The target is the small subunit of bacterial acetolactate synthase.

Target sequence: MTERHTLALLLENTAGSLSRVAGLFSARAYNIESLSVAPTEDPTISRMTVVTSGSPQIIDQIVKQLNKLIDVIVLVDLSDGLRVERELLLVKMRYDSDLEKEKILKAVGKLEGVFLDTPEEVYTAQITGSSAQLDEFVRLVDSSILELARSGTLGLQLGPKSLSSK

Starting binder: GKDYTVSEDEDFILILFKNGSFIVAFDTEEGEKYLLYSKKTLRPTPIPVKDDDGLEEVVKKFEELENQ

Predicted starting complex, target first:
């Protein structure tokens, strides 16, 4: 019984902070499905979103271990409540036929994506969606993909509660 | 000219115009959504569609948005 959990952390933006988080996962062979990190409005603090999976016991261990790290200011398990999750995809695709072209247009259109460049027989698109939506998109156009970049999942809890260092 | 092709599957309609502009239509929880991708802007523009609008009405609204 494996559960997918999205964790949000505020970290001190110091040397080694990211390494200690990644090292914790590596040392215990915990799953990292997605990891994103960027500074907050306070440049000394970064926000990390980690998507992981495991048994309830493993998830509990992950949360407890992360909370013990000196760099971790606060952690929330976003999977315990209402949240929004989004991921950015940039993808370059080539088509060799009208059928492949139509497939790309349908797939991008379904996710309300934006075309950034359309040179001959190549499309570069920007798409935002859930991880599952992007996985399905990639599967549908897989044979056409020249390259892609995914940001990893960002997560934010809904409602009045906030994750803040203040 | 209004040269266009229509490609349909169970959940999705693509209207592809000769100049490269296209309209995609699909069902959402809030109803059918029609998005215009203009050759010039390359970003989705919603087309207002009523429940009883047909394909011809959607194409007519495309022409109004393309200023033709």
């Amino acid at each position: 019984m494996t559960e997918r959990h999205t964790l949000a952390l505020l970290l001190e933006n110091t040397a080694g902070s990211l390494s200690r988080v990644a090292g914790l996962f590596s040392a215990r062979a915990y799953n990292i499905e997605s990891l994103s990190v960027a500074p907050t409005e306070d440049p000394t603090i970064s926000r990390m979103t980690v998507v992981t999976s495991g048994s309830p016991q493993i998830i509990d261990q992950i949360v407890k271990q992360l909370n013990k790290l000196i760099d971790v200011i606060v952690l929330v398990d976003l999977s315990d409540g209402l949240r929004v999750e989004r991921e950015l995809l940039l993808v370059k695709m080539r088509y060799d036929s009208d059928l492949e072209k139509e497939k790309i247009l349908k797939a991008v259109g379904k996710l309300e994506g934006v075309f950034l460049d359309t040179p001959e027989e190549v499309y570069t698109a920007q798409i935002t969606g859930s991880s599952a939506q992007l996985d399905e998109f990639v599967r549908l156009v897989d044979s056409s993909i020249l390259e892609l970049a995914r940001s990893g999942t960002l997560g934010l809890q809904l409602g009045p509660k906030s994750l803040s260092s203040k | 000219g209004k040269d266009y092709t229509v490609s349909e599957d169970e959940d999705f309609i693509l209207i592809l115009f000769k100049n490269g502009s296209f309209i995609v239509a699909f069902d959402t929880e809030e109803g059918e959504k029609y998005l215009l991708y203009s050759k010039k802007t390359l970003r989705p523009t919603p087309i207002p569609v009523k429940d009883d609008d047909g394909l011809e009405e959607v194409v007519k609204k495309f022409e109004e948005l393309e200023n033709q």

All structures and effects described here are model predictions, untested by experiment.

The binder's loop residue F12 rests against target K106 and K110, while its L42, in strand 5, touches target F115 and T118 and forms a backbone hydrogen bond with F115. True or false: F12M/L42G weakens predicted binding. False, it becomes much stronger, and this design becomes the parent sequence. M12 touches the same lysines, G42 keeps only the backbone bond, and binder D11 gains a salt bridge to target K110. That charge pair may help, though neither mutation can be credited alone.

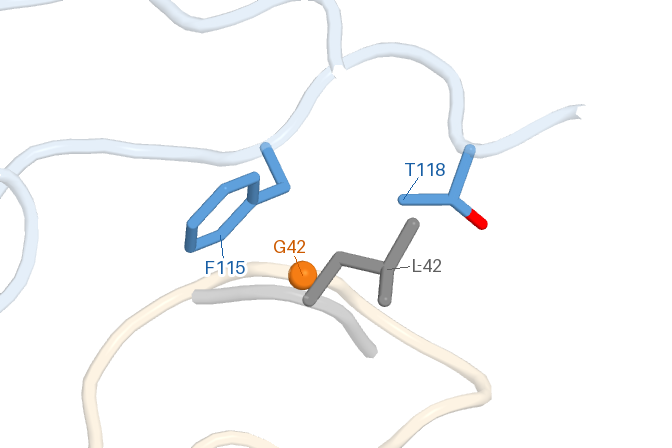
L42G beside target F115 and T118, with the old side chain gray, the new one orange and target residues blue. These views use one predicted model apiece and draw its polar contacts as dashes; the text counts only contacts that most of the models share.

In binder strand 4, K33 forms a salt bridge with target E112, and L35 lies against it. Would K33H/L35H be worth keeping? No, predicted binding falls sharply. No reliable bound arrangement emerges, perhaps because histidine, being mostly uncharged, is a poor substitute for lysine beside a glutamate.

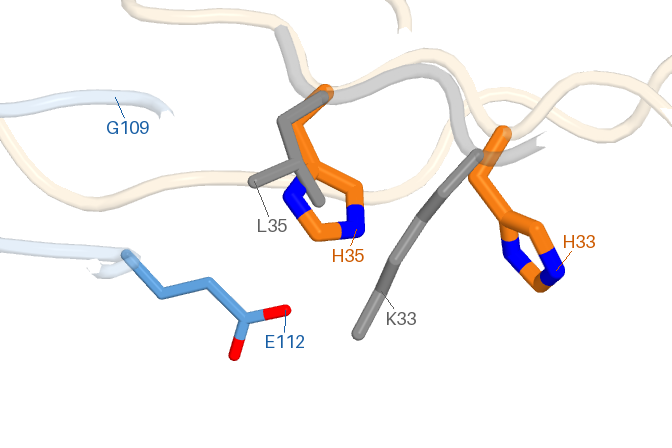
K33H/L35H near target G109 and E112.

The binder's D11 pairs with target K110 from a loop, while I13, in strand 2, has no steady target contact. How would D11E/I13L change the interaction? It is predicted to strengthen it, and both mutations enter the parent sequence. E11 keeps the salt bridge and L13 stays off the interface. Glutamate's extra reach may suit the lysine, but the contacts show no clear cause.

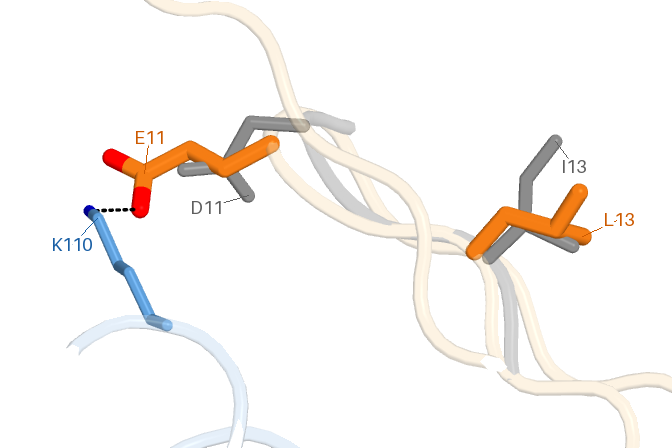
D11E/I13L with target K110.

Binder V24, in strand 3, sits on target G109. Y37, in strand 4, covers target G109, G113 and F115 and hydrogen-bonds to the G113 backbone. True or false: V24E/Y37N weakens predicted binding. True, and severely. The model cannot place this binder with confidence. Glycines leave the target's backbone exposed, and a charge and a short amide probably cover it poorly.

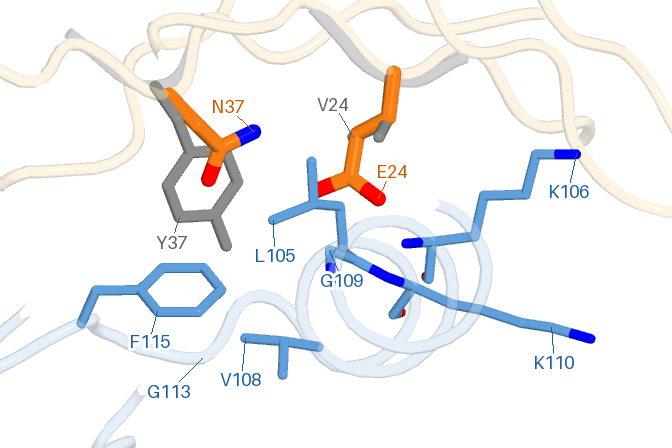
V24E/Y37N overlaid on the parent's pose, around target G109, G113 and F115.

Binder M12 touches target K106 and K110, and F26, in strand 3, also leans on K110. Would adopting M12R/F26Y pay off? No, computed binding declines steeply. Both residues keep their contacts, Y26 adds a hydrogen bond to target E112, and binder V24 now touches K106. Placing a positive arginine against two lysines may cost more than these additions return.

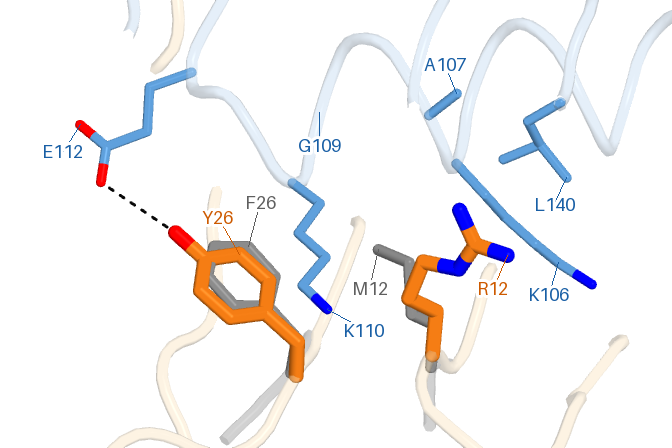
M12R/F26Y among target K106, K110 and E112.

The binder's E8, in strand 1, only grazes target K106, while V24 and F26 contact target G109 and K110 respectively. What would E8F/V24R/F26L do to the interaction? It is expected to weaken it greatly. No convincing complex forms in the model. A long, charged arginine may not fit where valine meets G109, though the other mutations could contribute.

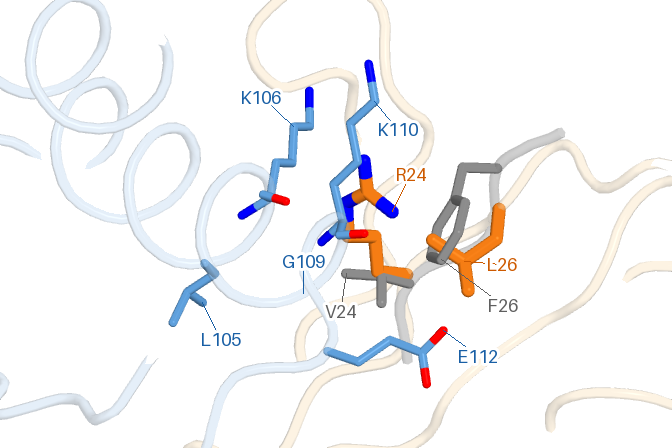
V24R and F26L overlaid on the parent's pose, near target K106, G109 and K110.

Next to E8, the binder's loop residue D9 makes a salt bridge with target K106, and farther along L35 touches target E112. True or false: E8A/D9N/L35F weakens predicted binding. True, by a wide margin. F35 still meets E112, but A8 and N9 merely brush K106. Removing two negative charges near that lysine, and the salt bridge with them, is the likely cost.

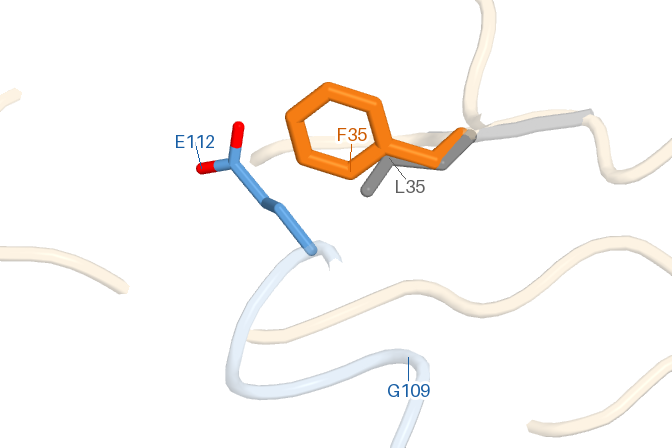
L35F beside target G109 and E112.

Binder S7, in strand 1, hydrogen-bonds to target E102 and K106, and G42 bonds to the target's F115 backbone. Would S7H/G42V be worth adopting? No, modelled binding drops heavily. H7 still bonds to E102 and, through backbone, to K106, but V42 loses its bond and only skims target V114 and F115. At target E112, binder K33 gains packing and P44 loses it. The broken backbone pairing may matter most.

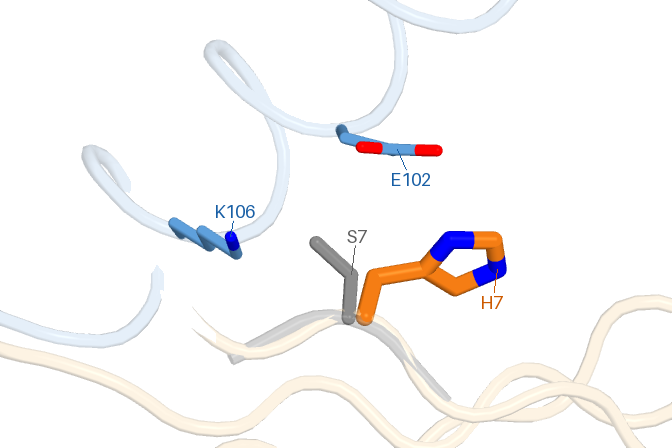
S7H with target E102 and K106.

In binder strand 2, L14 nestles against target E102, L105 and K106, the last of which E8 grazes. How would E8M/L14Y affect the interaction? It would weaken it, the model predicts. Y14 keeps all three neighbors, but M8 has no steady contact and binder S7 loses its bond to K106. The larger ring may nudge strand 1 out of position.

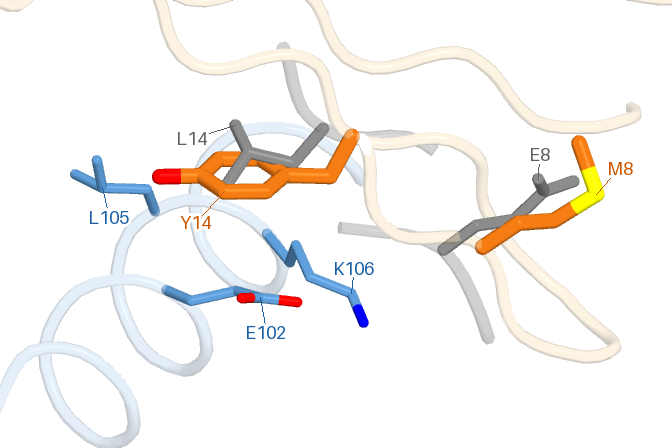
E8M/L14Y near target E102, L105 and K106.

Binder L16, also in strand 2, touches target L105, and P44, in strand 5, touches target E112. True or false: L16V/P44G weakens predicted binding. True, it becomes far weaker. V16 leaves L105 and scarcely reaches target K101, while G44 makes no lasting contact. Valine seems too short for this hydrophobic contact, and replacing proline with glycine may loosen the strand.

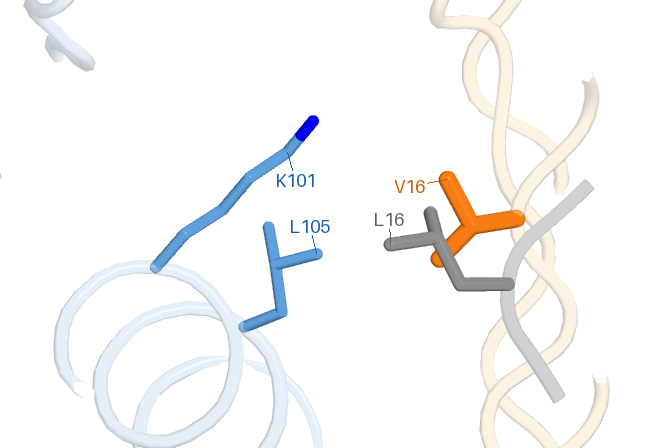
L16V near target K101 and L105.

The binder's V24 covers target G109, and its G42 pairs with the backbone of target F115. Would V24H/G42W be worth keeping? No, predicted binding is much poorer. The binder finds no dependable placement, plausibly because both rings add bulk where the two chains approach closely.

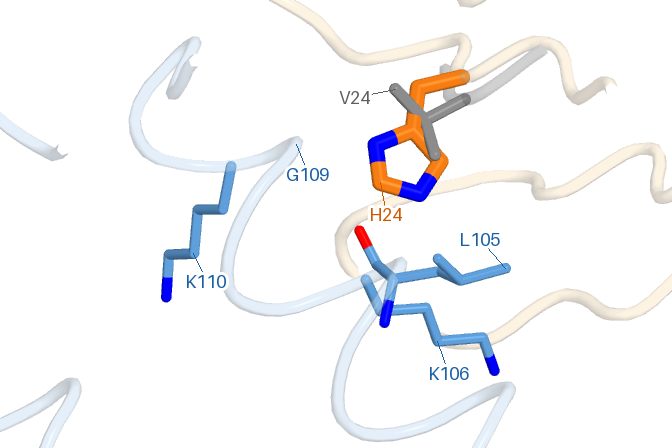
V24H near target L105, K106, G109 and K110.

Binder S7 offers its hydroxyl to the target's E102 and K106 region, and G42 holds the backbone bond to target F115. How would S7A/G42A change the interaction? It is predicted to weaken it greatly. A7 touches E102 without hydrogen bonding, and A42 loses its bond, barely meeting target V114 and F115. Both losses probably hurt. Size alone cannot explain position 42, since the original leucine kept that bond.

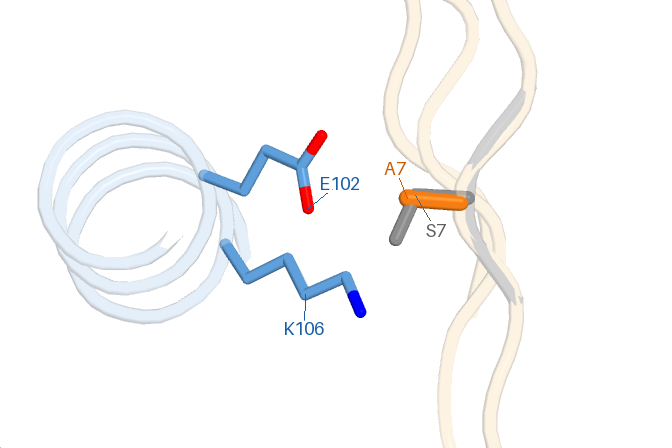
S7A beside target E102 and K106.

Binder E11 forms a salt bridge with target K110, and L14 contacts target E102, L105 and K106. True or false: E11P/L14M weakens predicted binding. True, and the drop is large. P11 loses the salt bridge, M14 misses L105, and binder S7 and P44 let go of target E102 and E112 respectively. Proline may reshape the loop as well as removing its charge.

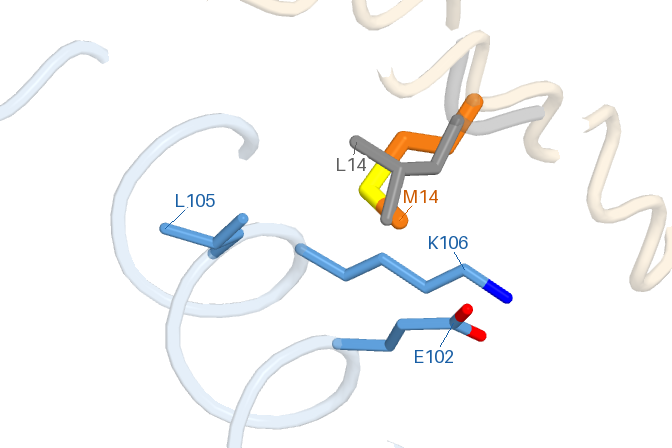
L14M with target E102, L105 and K106.

On the binder, K33 pairs with target E112, Y37 covers target G109, G113 and F115, and G42 bonds to F115. Would K33N/Y37F/G42R be a useful change? No, computed binding deteriorates badly. The model settles on no trustworthy complex. Asparagine lacks the charge for E112, phenylalanine lacks the hydroxyl for G113, and arginine may crowd the backbone pairing, so any could be responsible.

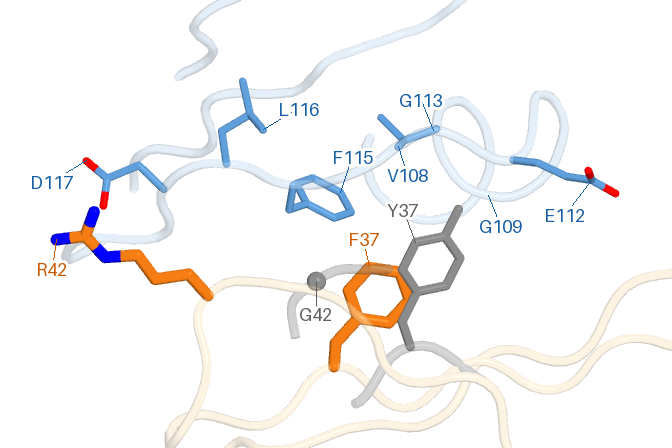
Y37F and G42R around target G109, G113 and F115.

Binder D9 pairs with target K106, L16 touches target L105, and R43, in strand 5, lies on target V114. What would D9Q/L16Y/R43K do to the interaction? It is expected to weaken it considerably. Y16 keeps L105 and hydrogen-bonds to target K101, and K43 keeps V114. However, Q9 hardly reaches K106 and binder E11 loses target K110. The two lost salt bridges likely outweigh the new bond.

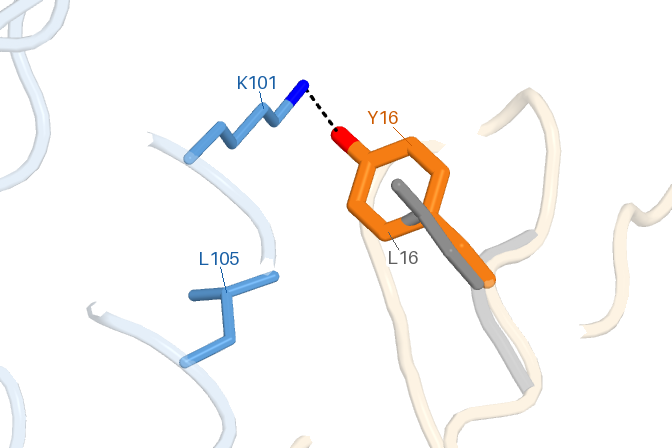
L16Y beside target K101 and L105.

The binder's Y34 and L36, in strand 4, and its loop residue P48 have no steady contact with the target. True or false: Y34W/L36F/P48E weakens predicted binding. False, it becomes stronger, and this design is the new parent sequence. The new residues also stay off the interface, and binder P44 even loses its contact with target E112. The contacts do not explain the gain, though larger aromatics might steady the binder's own fold.

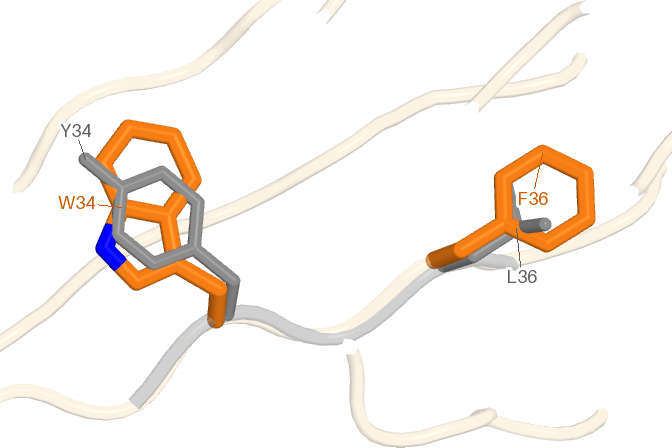
Y34W and L36F, with no target residue close enough to draw.

Binder F26 leans on target K110, while Y37 spans target G109, G113 and F115. Would F26W/Y37R be worth keeping? No, predicted binding falls steeply. The binder's position becomes uncertain. Arginine probably cannot replace tyrosine's flat cover over the glycines, and tryptophan may be too large beside K110.

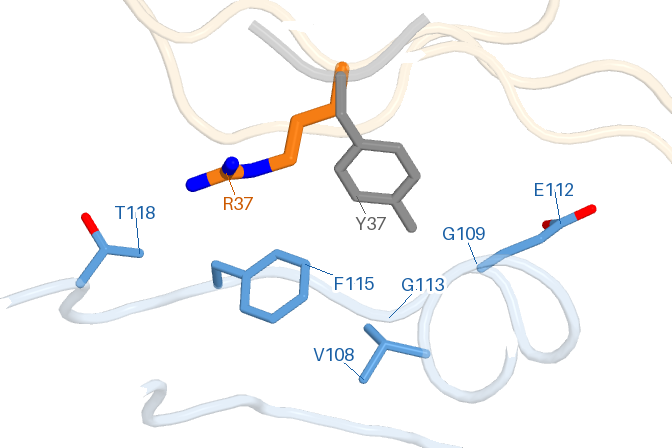
Y37R near target G109, G113 and F115.

The best design overall carries D11E/F12M/I13L/Y34W/L36F/L42G/P48E. It has a confidently modelled interface and is predicted to bind far better than the starting binder.

Final binder: GKDYTVSEDEEMLLILFKNGSFIVAFDTEEGEKWLFYSKKTGRPTPIEVKDDDGLEEVVKKFEELENQ

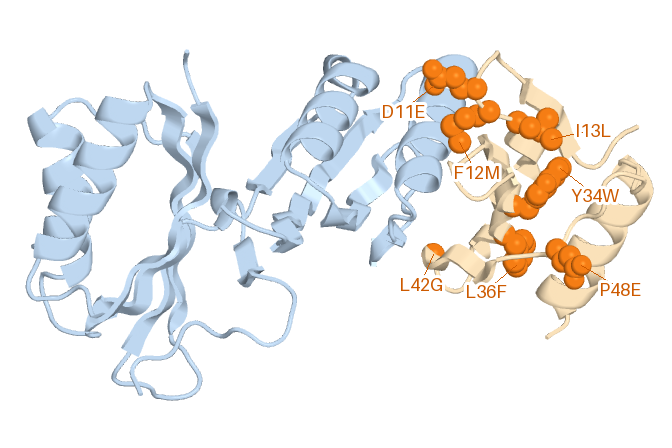
The final complex, with the target pale blue, the binder pale orange and side chains that differ from the start as orange spheres.

The predictions favor a binder whose strands cover the target's helix from K101 to K110 and the stretch leading to F115. At the center, they favor nonpolar binder residues: L14, L16 and F22 around target L105, compact V24 on G109, and M12 and F26 along the lysines. Binder Y37 supplies a ring for G109, G113 and F115 and a hydroxyl for the G113 backbone, while G42 pairs with the backbone of F115.

Around that center, they favor complementary polar groups: binder S7 for target E102 and K106, acidic residues at 9 and 11 for K106 and K110, and K33, supported by L35, for E112. Designs fare worse in the model when they remove those charges, put arginine at 12, put bulky or charged residues at 24, or replace Y37 or G42, and an added hydrogen bond does not make up the difference. Because every design changes several residues together, these preferences for individual positions remain inferences.